Researcher: This site mixes greasy helical patches with arginines, glutamines and exposed backbone, so a binder has to bury carbon without stranding polar groups. The target is a tetratrico peptide repeat group 5 domain-containing protein from Bordetella genomosp. 9.

Target sequence: MNSTSGTALSGESVELLHTLAFLSVQNGRPHEAVSLLEAADRFGKCDARALTLLSLAQLRAGFASRAFSTLQRVDPSPAQRRTYQVVLAQILVALGRREEAHAAIRRAGAPKLALTGRTGTSQSI

Starting nanobody, numbered sequentially along its chain: QVQLQESGGGLVQPGGSLRLSCAASGLISSSNLMSWYRQAPGKERELVATTAPAIDESQYADSVKGRFTISRDNAKNTVSLQMNSLKPEDTAVYYCNLLDISRPDDEDYWGQGTQVTVSS

In silico complex, binder last:
């Protein structure tokens, strides 16, 4: 089996999908990326990384409100925190929500503190 | 792999000006965020200014707004920070950062830093 629970997509296949979808966006073909990723999403085959990329593709295709809705479904890992906020900011700019976009960029700018919890204290209990 | 090199730091009197520059080399996607951070002794590193190709406006920390201006030369992959009306509290090591958003996971790069000291 691939790295996911299903047999349709492995982790390596998901990475290739991300690359192809992103290249489609960069080559001026965001609608192709949307079609591919929305089809995958309908079958439950998009993880958080694929949904983030789908959101970016939807934005580039001119579907800013849809991009916002898609991104709201994402729970970014710590390794995705800054990228998530930058994608969010771009969507918010397209929606005319500039104050919120500024806040998202400030959140993306905050240092990633892998060393946070300097006391070793998690939430106490 | 991307490498960042800062320059332009130094000693300046209060009220003075400095211009920092950061040159990025290596494979750089068009989808990136370039920022200046600073870290004063004993303090956490904080965002100073940021700019991105896909966003029409630059963003600034409140403490520097109106005094600092970030600018970017995409042809040279260079970002600059013009710092005017400098104050002693601007004293810090200034770091250039690039976040490559062409992939879903964070891939960011840091320069070595350049010291800015504002003192009479």
């Amino acid at each position: 089996m691939n790295s996911t629970s299903g047999t349709a997509l492995s982790g390596e296949s998901v990475e290739l999908l991300h690359t192809l979808a992103f290249l489609s966006v960069q080559n001026g073909r965001p609608h192709e990326a949307v079609s591919l990723l929305e089809a995958a999403d309908r079958f439950g085959k998009c993880d958080a990384r694929a949904l983030t990329l789908l959101s970016l593709a939807q934005l580039r295709a001119g579907f800013a409100s849809r991009a916002f809705s898609t991104l709201q479904r994402v729970d970014p890992s710590p390794a995705q925190r800054r990228t998530y906020q930058v994608v969010l900011a771009q969507i918010l700019v397209a929606l005319g929500r500039r104050e919120e976009a500024h806040a998202a960029i400030r959140r993306a700018g905050a240092p990633k503190l892998a060393l946070t919890g300097r006391t070793g204290t998690s939430q106490s209990i | 792999q991307v490498q960042l090199q800062e320059s332009g730091g130094g000693l300046v009197q209060p009220g003075g000006s400095l211009r920092l520059s950061c040159a990025a080399s290596g494979l750089i996607s068009s989808s990136n965020l370039m920022s200046w951070y600073r870290q004063a002794p004993g303090k956490e590193r904080e965002l100073v200014a940021t700019t991105a190709p896909a966003i029409d406006e630059s963003q600034y920390a409140d403490s520097v707004k109106g005094r600092f201006t970030i600018s970017r030369d995409n042809a040279k992959n260079t970002v600059s920070l013009q710092m005017n009306s400098l104050k002693p509290e601007d004293t810090a090591v200034y770091y250039c950062n690039l976040l490559d958003i062409s992939r879903p996971d964070d891939e960011d790069y840091w320069g070595q830093g350049t010291q800015v000291t504002v003192s009479s």

Modeller: All structures and outcomes here are predicted, not measured. Each mutant is built on and compared with the template, the best design so far. Substituted residues are always the binder's, and the partners they touch are the target's.

Researcher: In CDR2, A54 rests on Q90. In CDR3, L99 lies against R82 and R103 grazes R49. What do A54I, L99Q and R103E do?

Modeller: The mutant is far less likely to bind, by the model. It has no reliable placement, so contacts cannot single out a culprit.

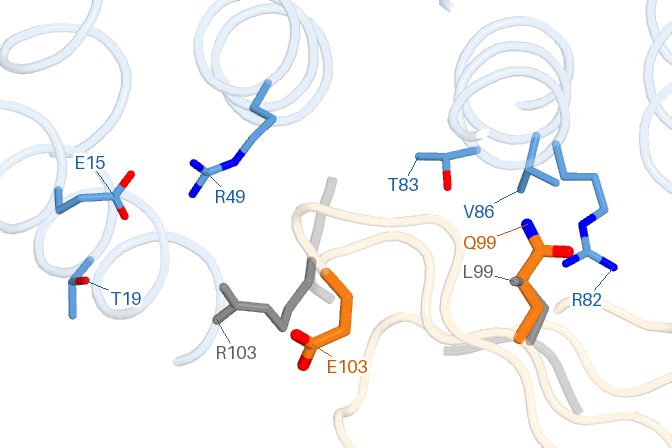
L99Q and R103E near target R49, R82 and V86, with old side chains gray, new ones orange and target residues blue. Each close-up shows one of several predicted models, with close polar atoms joined by dashes; the text follows the consensus of the predictions, so the two can differ.

Researcher: And A54G alone, removing the methyl against Q90?

Modeller: It comes out far ahead in the prediction and becomes the template. G54 only brushes V93, but the binder shifts, hydrogen bonding its P53 backbone to Q90 and its D56 to H102. Glycine may give the loop room to settle.

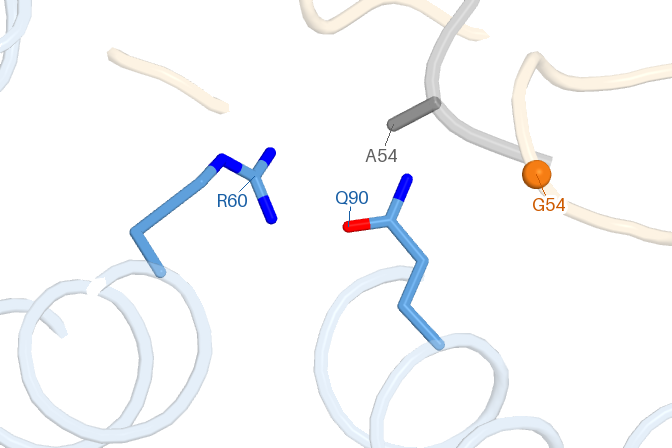
A54G near target R60 and Q90.

Researcher: I55 touches A89, Q90 and I105, while D106 hydrogen bonds to T83 and the backbone of A79, R82 and T83. What about I55F with D106T?

Modeller: The calculation strongly disfavors them. In a shifted pose, F55 meets L56, R60 and Q90, and T106 has no stable partner. Either the ring's bulk or the lost aspartate bonds could be responsible.

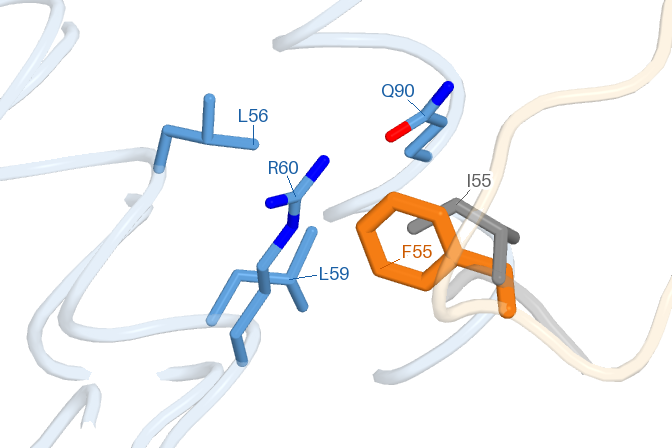
I55F near target L56, R60 and Q90, with the old binder overlaid on the new pose.

Researcher: In CDR3, S102 skims F22 and Q26, and P104 leans on R49. How do S102L and P104L fare?

Modeller: They are predicted to strengthen binding, and both are kept. L102 rests against Q26, while L104 spans R49, T52 and L53. The leucines probably bury more of these helices.

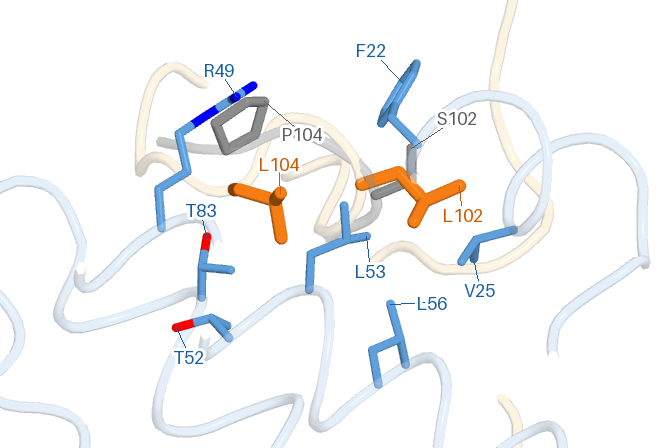
S102L and P104L near target F22, R49, T52 and L53.

Researcher: S31 in CDR1 hydrogen bonds to R60. What does S31I change?

Modeller: It comes out about level in the prediction, so the template stays. I31 lies against L56 and R60, apparently an even trade for the bond.

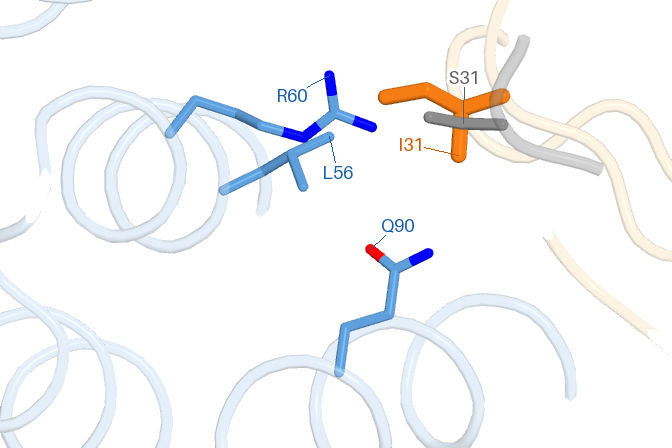
S31I near target L56, R60 and Q90.

Researcher: L33, also in CDR1, sits against V86, I105 and A108. And L33E?

Modeller: That substitution underperforms in silico. E33 retains only V86, and the binder moves, losing its P53 bond to Q90. A carboxylate probably pays to shed water beside this nonpolar patch.

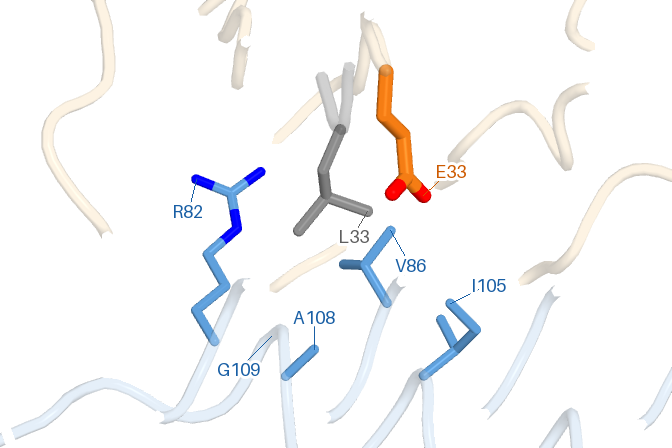
L33E near target V86, I105 and A108.

Researcher: What of S31G and I55T, changing the serine bonded to R60 and the isoleucine on A89, Q90 and I105?

Modeller: The pair is predicted to weaken binding. G31 hardly reaches R60, T55 has no lasting contact, and binder D56 loses its salt bridge to R98. Threonine may be too polar here, though the glycine could contribute.

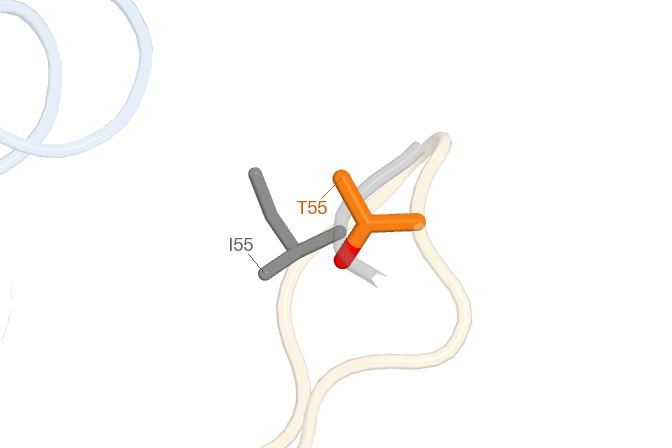
I55T, with the old binder overlaid on the new pose and no target residue close enough to draw.

Researcher: E57 forms a salt bridge with R98 and touches H102, and D106 grips the backbone around R82. What happens with E57P and D106K?

Modeller: This mutant comes out behind in the prediction. The pose changes, P57 keeps only H102, and K106 finds no steady partner. Lysine cannot accept hydrogen bonds as aspartate does, a plausible cost alongside the lost salt bridge.

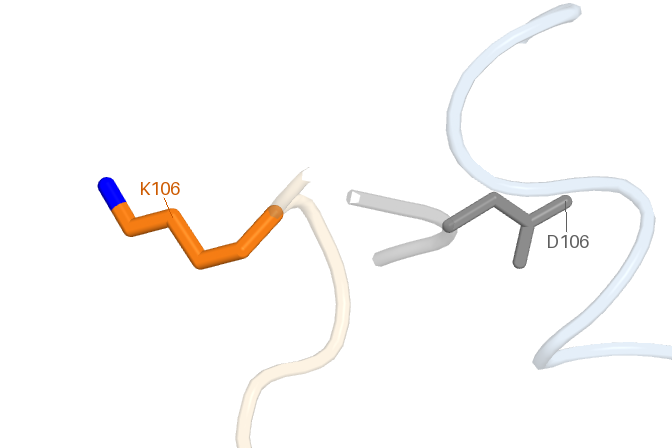
D106K, with the old binder overlaid on the new pose and no target residue within drawing range.

Researcher: Take L33W with D106H, at the leucine on V86, I105 and A108 and that same aspartate.

Modeller: The calculation disfavors it. W33 keeps the leucine's partners, but H106 only rests on Q80 and the binder shifts. The missing backbone bonds are a likely cause, although tryptophan's size may matter too.

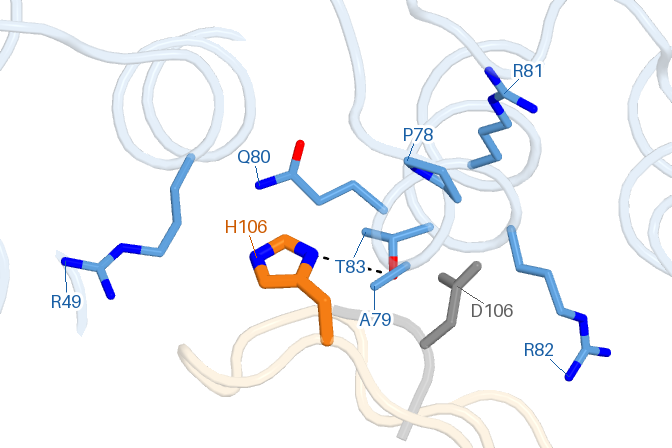
D106H near target A79, Q80, R82 and T83.

Researcher: I55 still covers A89, Q90 and I105, and the backbone of D105 bonds to T83. What about I55V and D105N?

Modeller: Together they outperform the template in silico and are carried forward. V55 holds those partners and adds V93, while N105 only grazes A79, Q80 and T83. Valine may fit more snugly, but neither substitution is isolated.

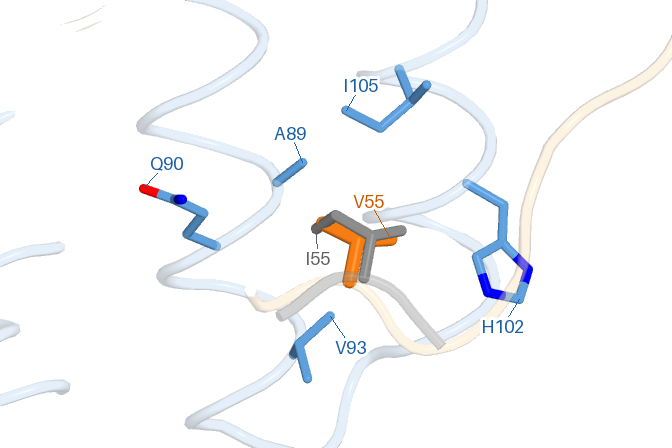
I55V near target A89, Q90, V93 and I105.

Researcher: L33 now touches just V86, and S58 in CDR2 has no regular partner. How does L33E fare with S58T?

Modeller: Predicted binding weakens sharply. E33 stays on V86 and T58 remains unengaged, but the binder shifts and its V55 leaves A89 and V93. Charge beside a nonpolar patch is again suspect. The larger drop could reflect T58 or the changed template.

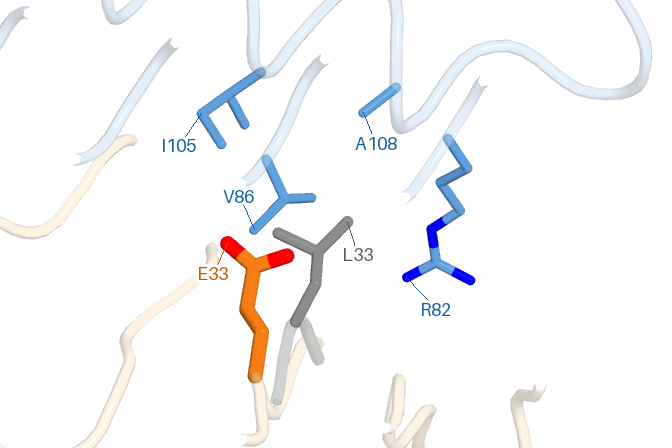
L33E near target R82, V86 and I105.

Researcher: L99 lies on R82 and I101 on V86. What follows from L99I and I101V?

Modeller: The mutant falls far behind in the prediction. Both residues keep their partners, yet the pose moves and binder D106 loses its bonds to the backbone of A79, R81 and R82. Small changes in shape may displace the rest of CDR3.

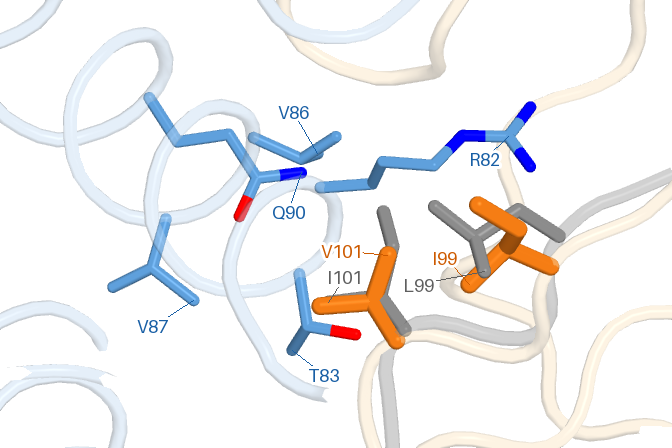
L99I and I101V near target R82, T83 and V86.

Researcher: A52 in CDR2 brushes V86 and I105, as N105 does A79, Q80 and T83. And A52V with N105H?

Modeller: Binding is less likely, by the model. V52 settles against V86, Q90 and I105, and H105 stays peripheral. Binder Q59 and N97 lose hydrogen bonds to R106 and R82 respectively, which may outweigh the added packing.

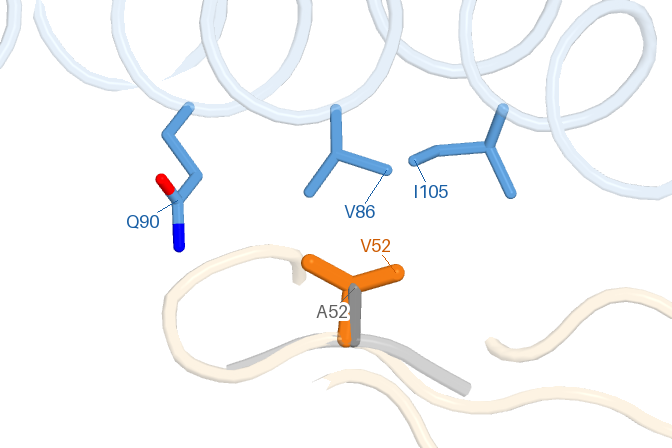
A52V near target V86, Q90 and I105.

Researcher: S31 bonds to R60, and the backbone of P53 to Q90. What do S31I and P53S give?

Modeller: They underperform in silico. I31 meets L56 and R60, and S53 keeps the backbone bond, so contacts explain little. Since S31I was neutral on an earlier template, losing proline's rigidity is the likelier cause.

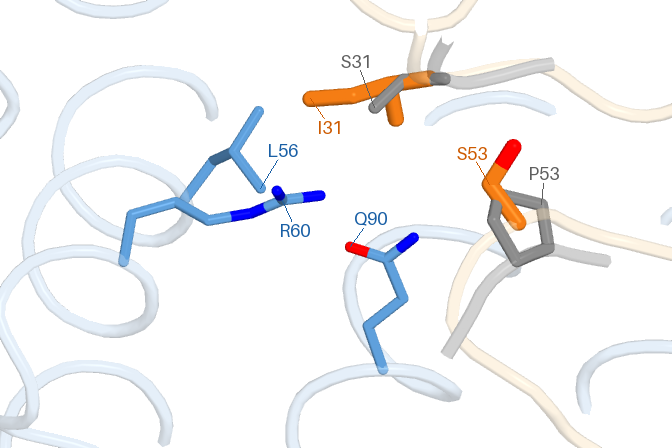
S31I and P53S near target L56, R60 and Q90.

Researcher: E57 touches H102, L99 touches R82, and L104 covers R49, T52 and L53. What about E57D, L99M and L104T?

Modeller: This set is heavily disfavored by the calculation. D57 disengages, M99 adds V86, and T104 hydrogen bonds to H18 and the R49 backbone. The binder shifts and its Q59 leaves R106, so the new contacts seem not to repay the rearrangement.

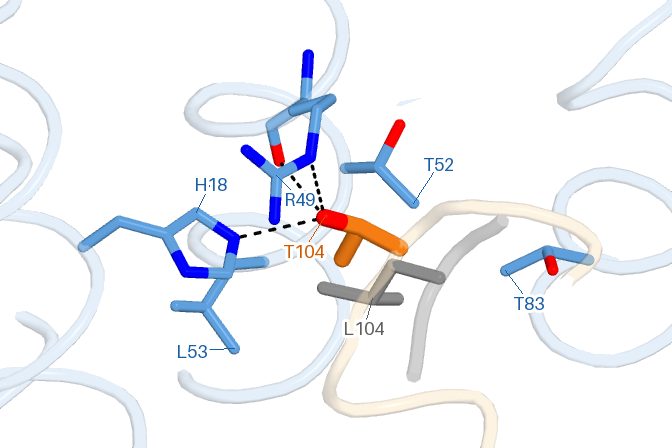
L104T near target H18, R49, T52 and L53.

Researcher: Suppose L99I, at the R82 contact, comes with N105W, where asparagine skims A79, Q80 and T83.

Modeller: That mutant is much less likely to bind, by the model. I99 keeps R82 and W105 lies on A79 and Q80, leaving the drop unexplained by contacts. Both L99I mutants fall steeply, hinting that leucine's shape matters.

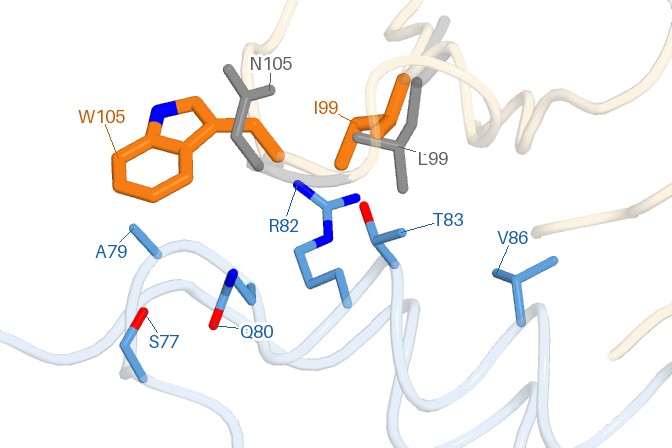
L99I and N105W near target A79, Q80 and R82.

Researcher: V55 contacts A89, Q90, V93 and I105, I101 contacts V86, and N105 lightly touches the stretch around Q80. How about V55L, I101L and N105D?

Modeller: They underperform badly in silico. In an altered pose, L55 loses A89 and I105, L101 adds T83, and the D105 backbone bonds to T83. Earlier templates carried D105, so the reshaped hydrophobic side chains seem likelier causes.

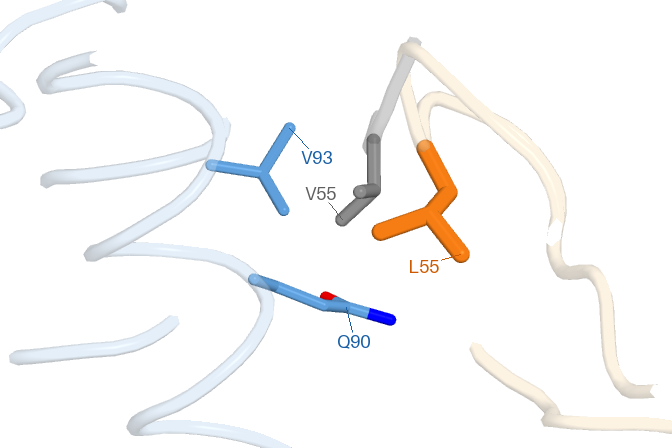
V55L near target Q90 and V93, with the old binder overlaid on the new pose.

Researcher: S31 bonds to R60, A52 grazes V86 and I105, and E57 rests on H102. What do S31I, A52L and E57L do?

Modeller: They come out ahead in the prediction and join the template. I31 covers L56 and R60, L52 reaches A89, Q90 and I105, and L57 lies along V93, R98 and H102. The binder shifts, bonding its S30 to Q26 while its L33 leaves V86. Broader nonpolar burial probably helps, though no single substitution can take the credit.

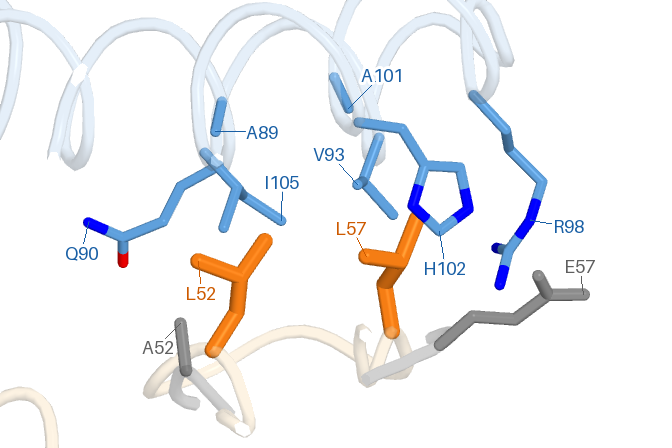
A52L and E57L near target A89, Q90, V93, R98, H102 and I105.

Researcher: Which design is best overall?

Modeller: That one, carrying S31I, A52L, A54G, I55V, E57L, S102L, P104L and D105N. It is far more likely to bind than the start, by the model, and its interface is confidently predicted.

Final sequence: QVQLQESGGGLVQPGGSLRLSCAASGLISSINLMSWYRQAPGKERELVATTLPGVDLSQYADSVKGRFTISRDNAKNTVSLQMNSLKPEDTAVYYCNLLDILRLNDEDYWGQGTQVTVSS

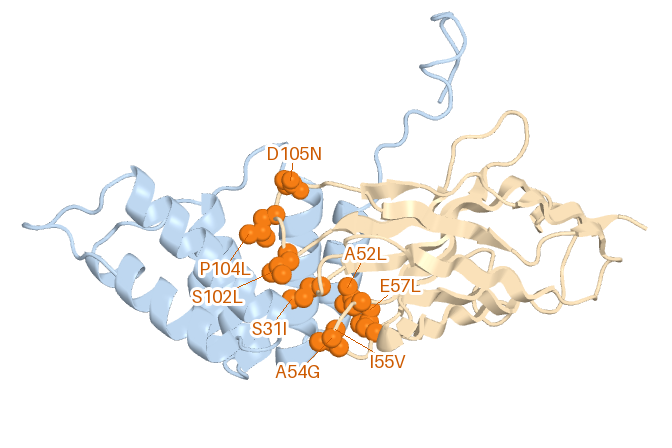
The final complex, with the target pale blue, the binder pale orange and side chains that differ from the start as orange spheres.

Researcher: So what does this target want from a binder?

Modeller: In CDR2, the predictions favor glycine at 54, the only gain traced to a single substitution, beside P53. Around them, aliphatic L52, V55 and L57 cover the target's helices from A89 to I105. In CDR3, they favor leucines at 102 and 104 against the patches around target Q26 and L53, leucine at 99 on R82, and aspartate at 106 to grip the backbone from A79 to T83.

They disfavor glutamate at binder position 33. On less direct evidence, from combined substitutions, they also argue against aromatic or polar residues at 55 and against replacing the binder's P53, L99, I101 or D106. At 99 and 101, even closely related side chains appear only in strongly disfavored mutants.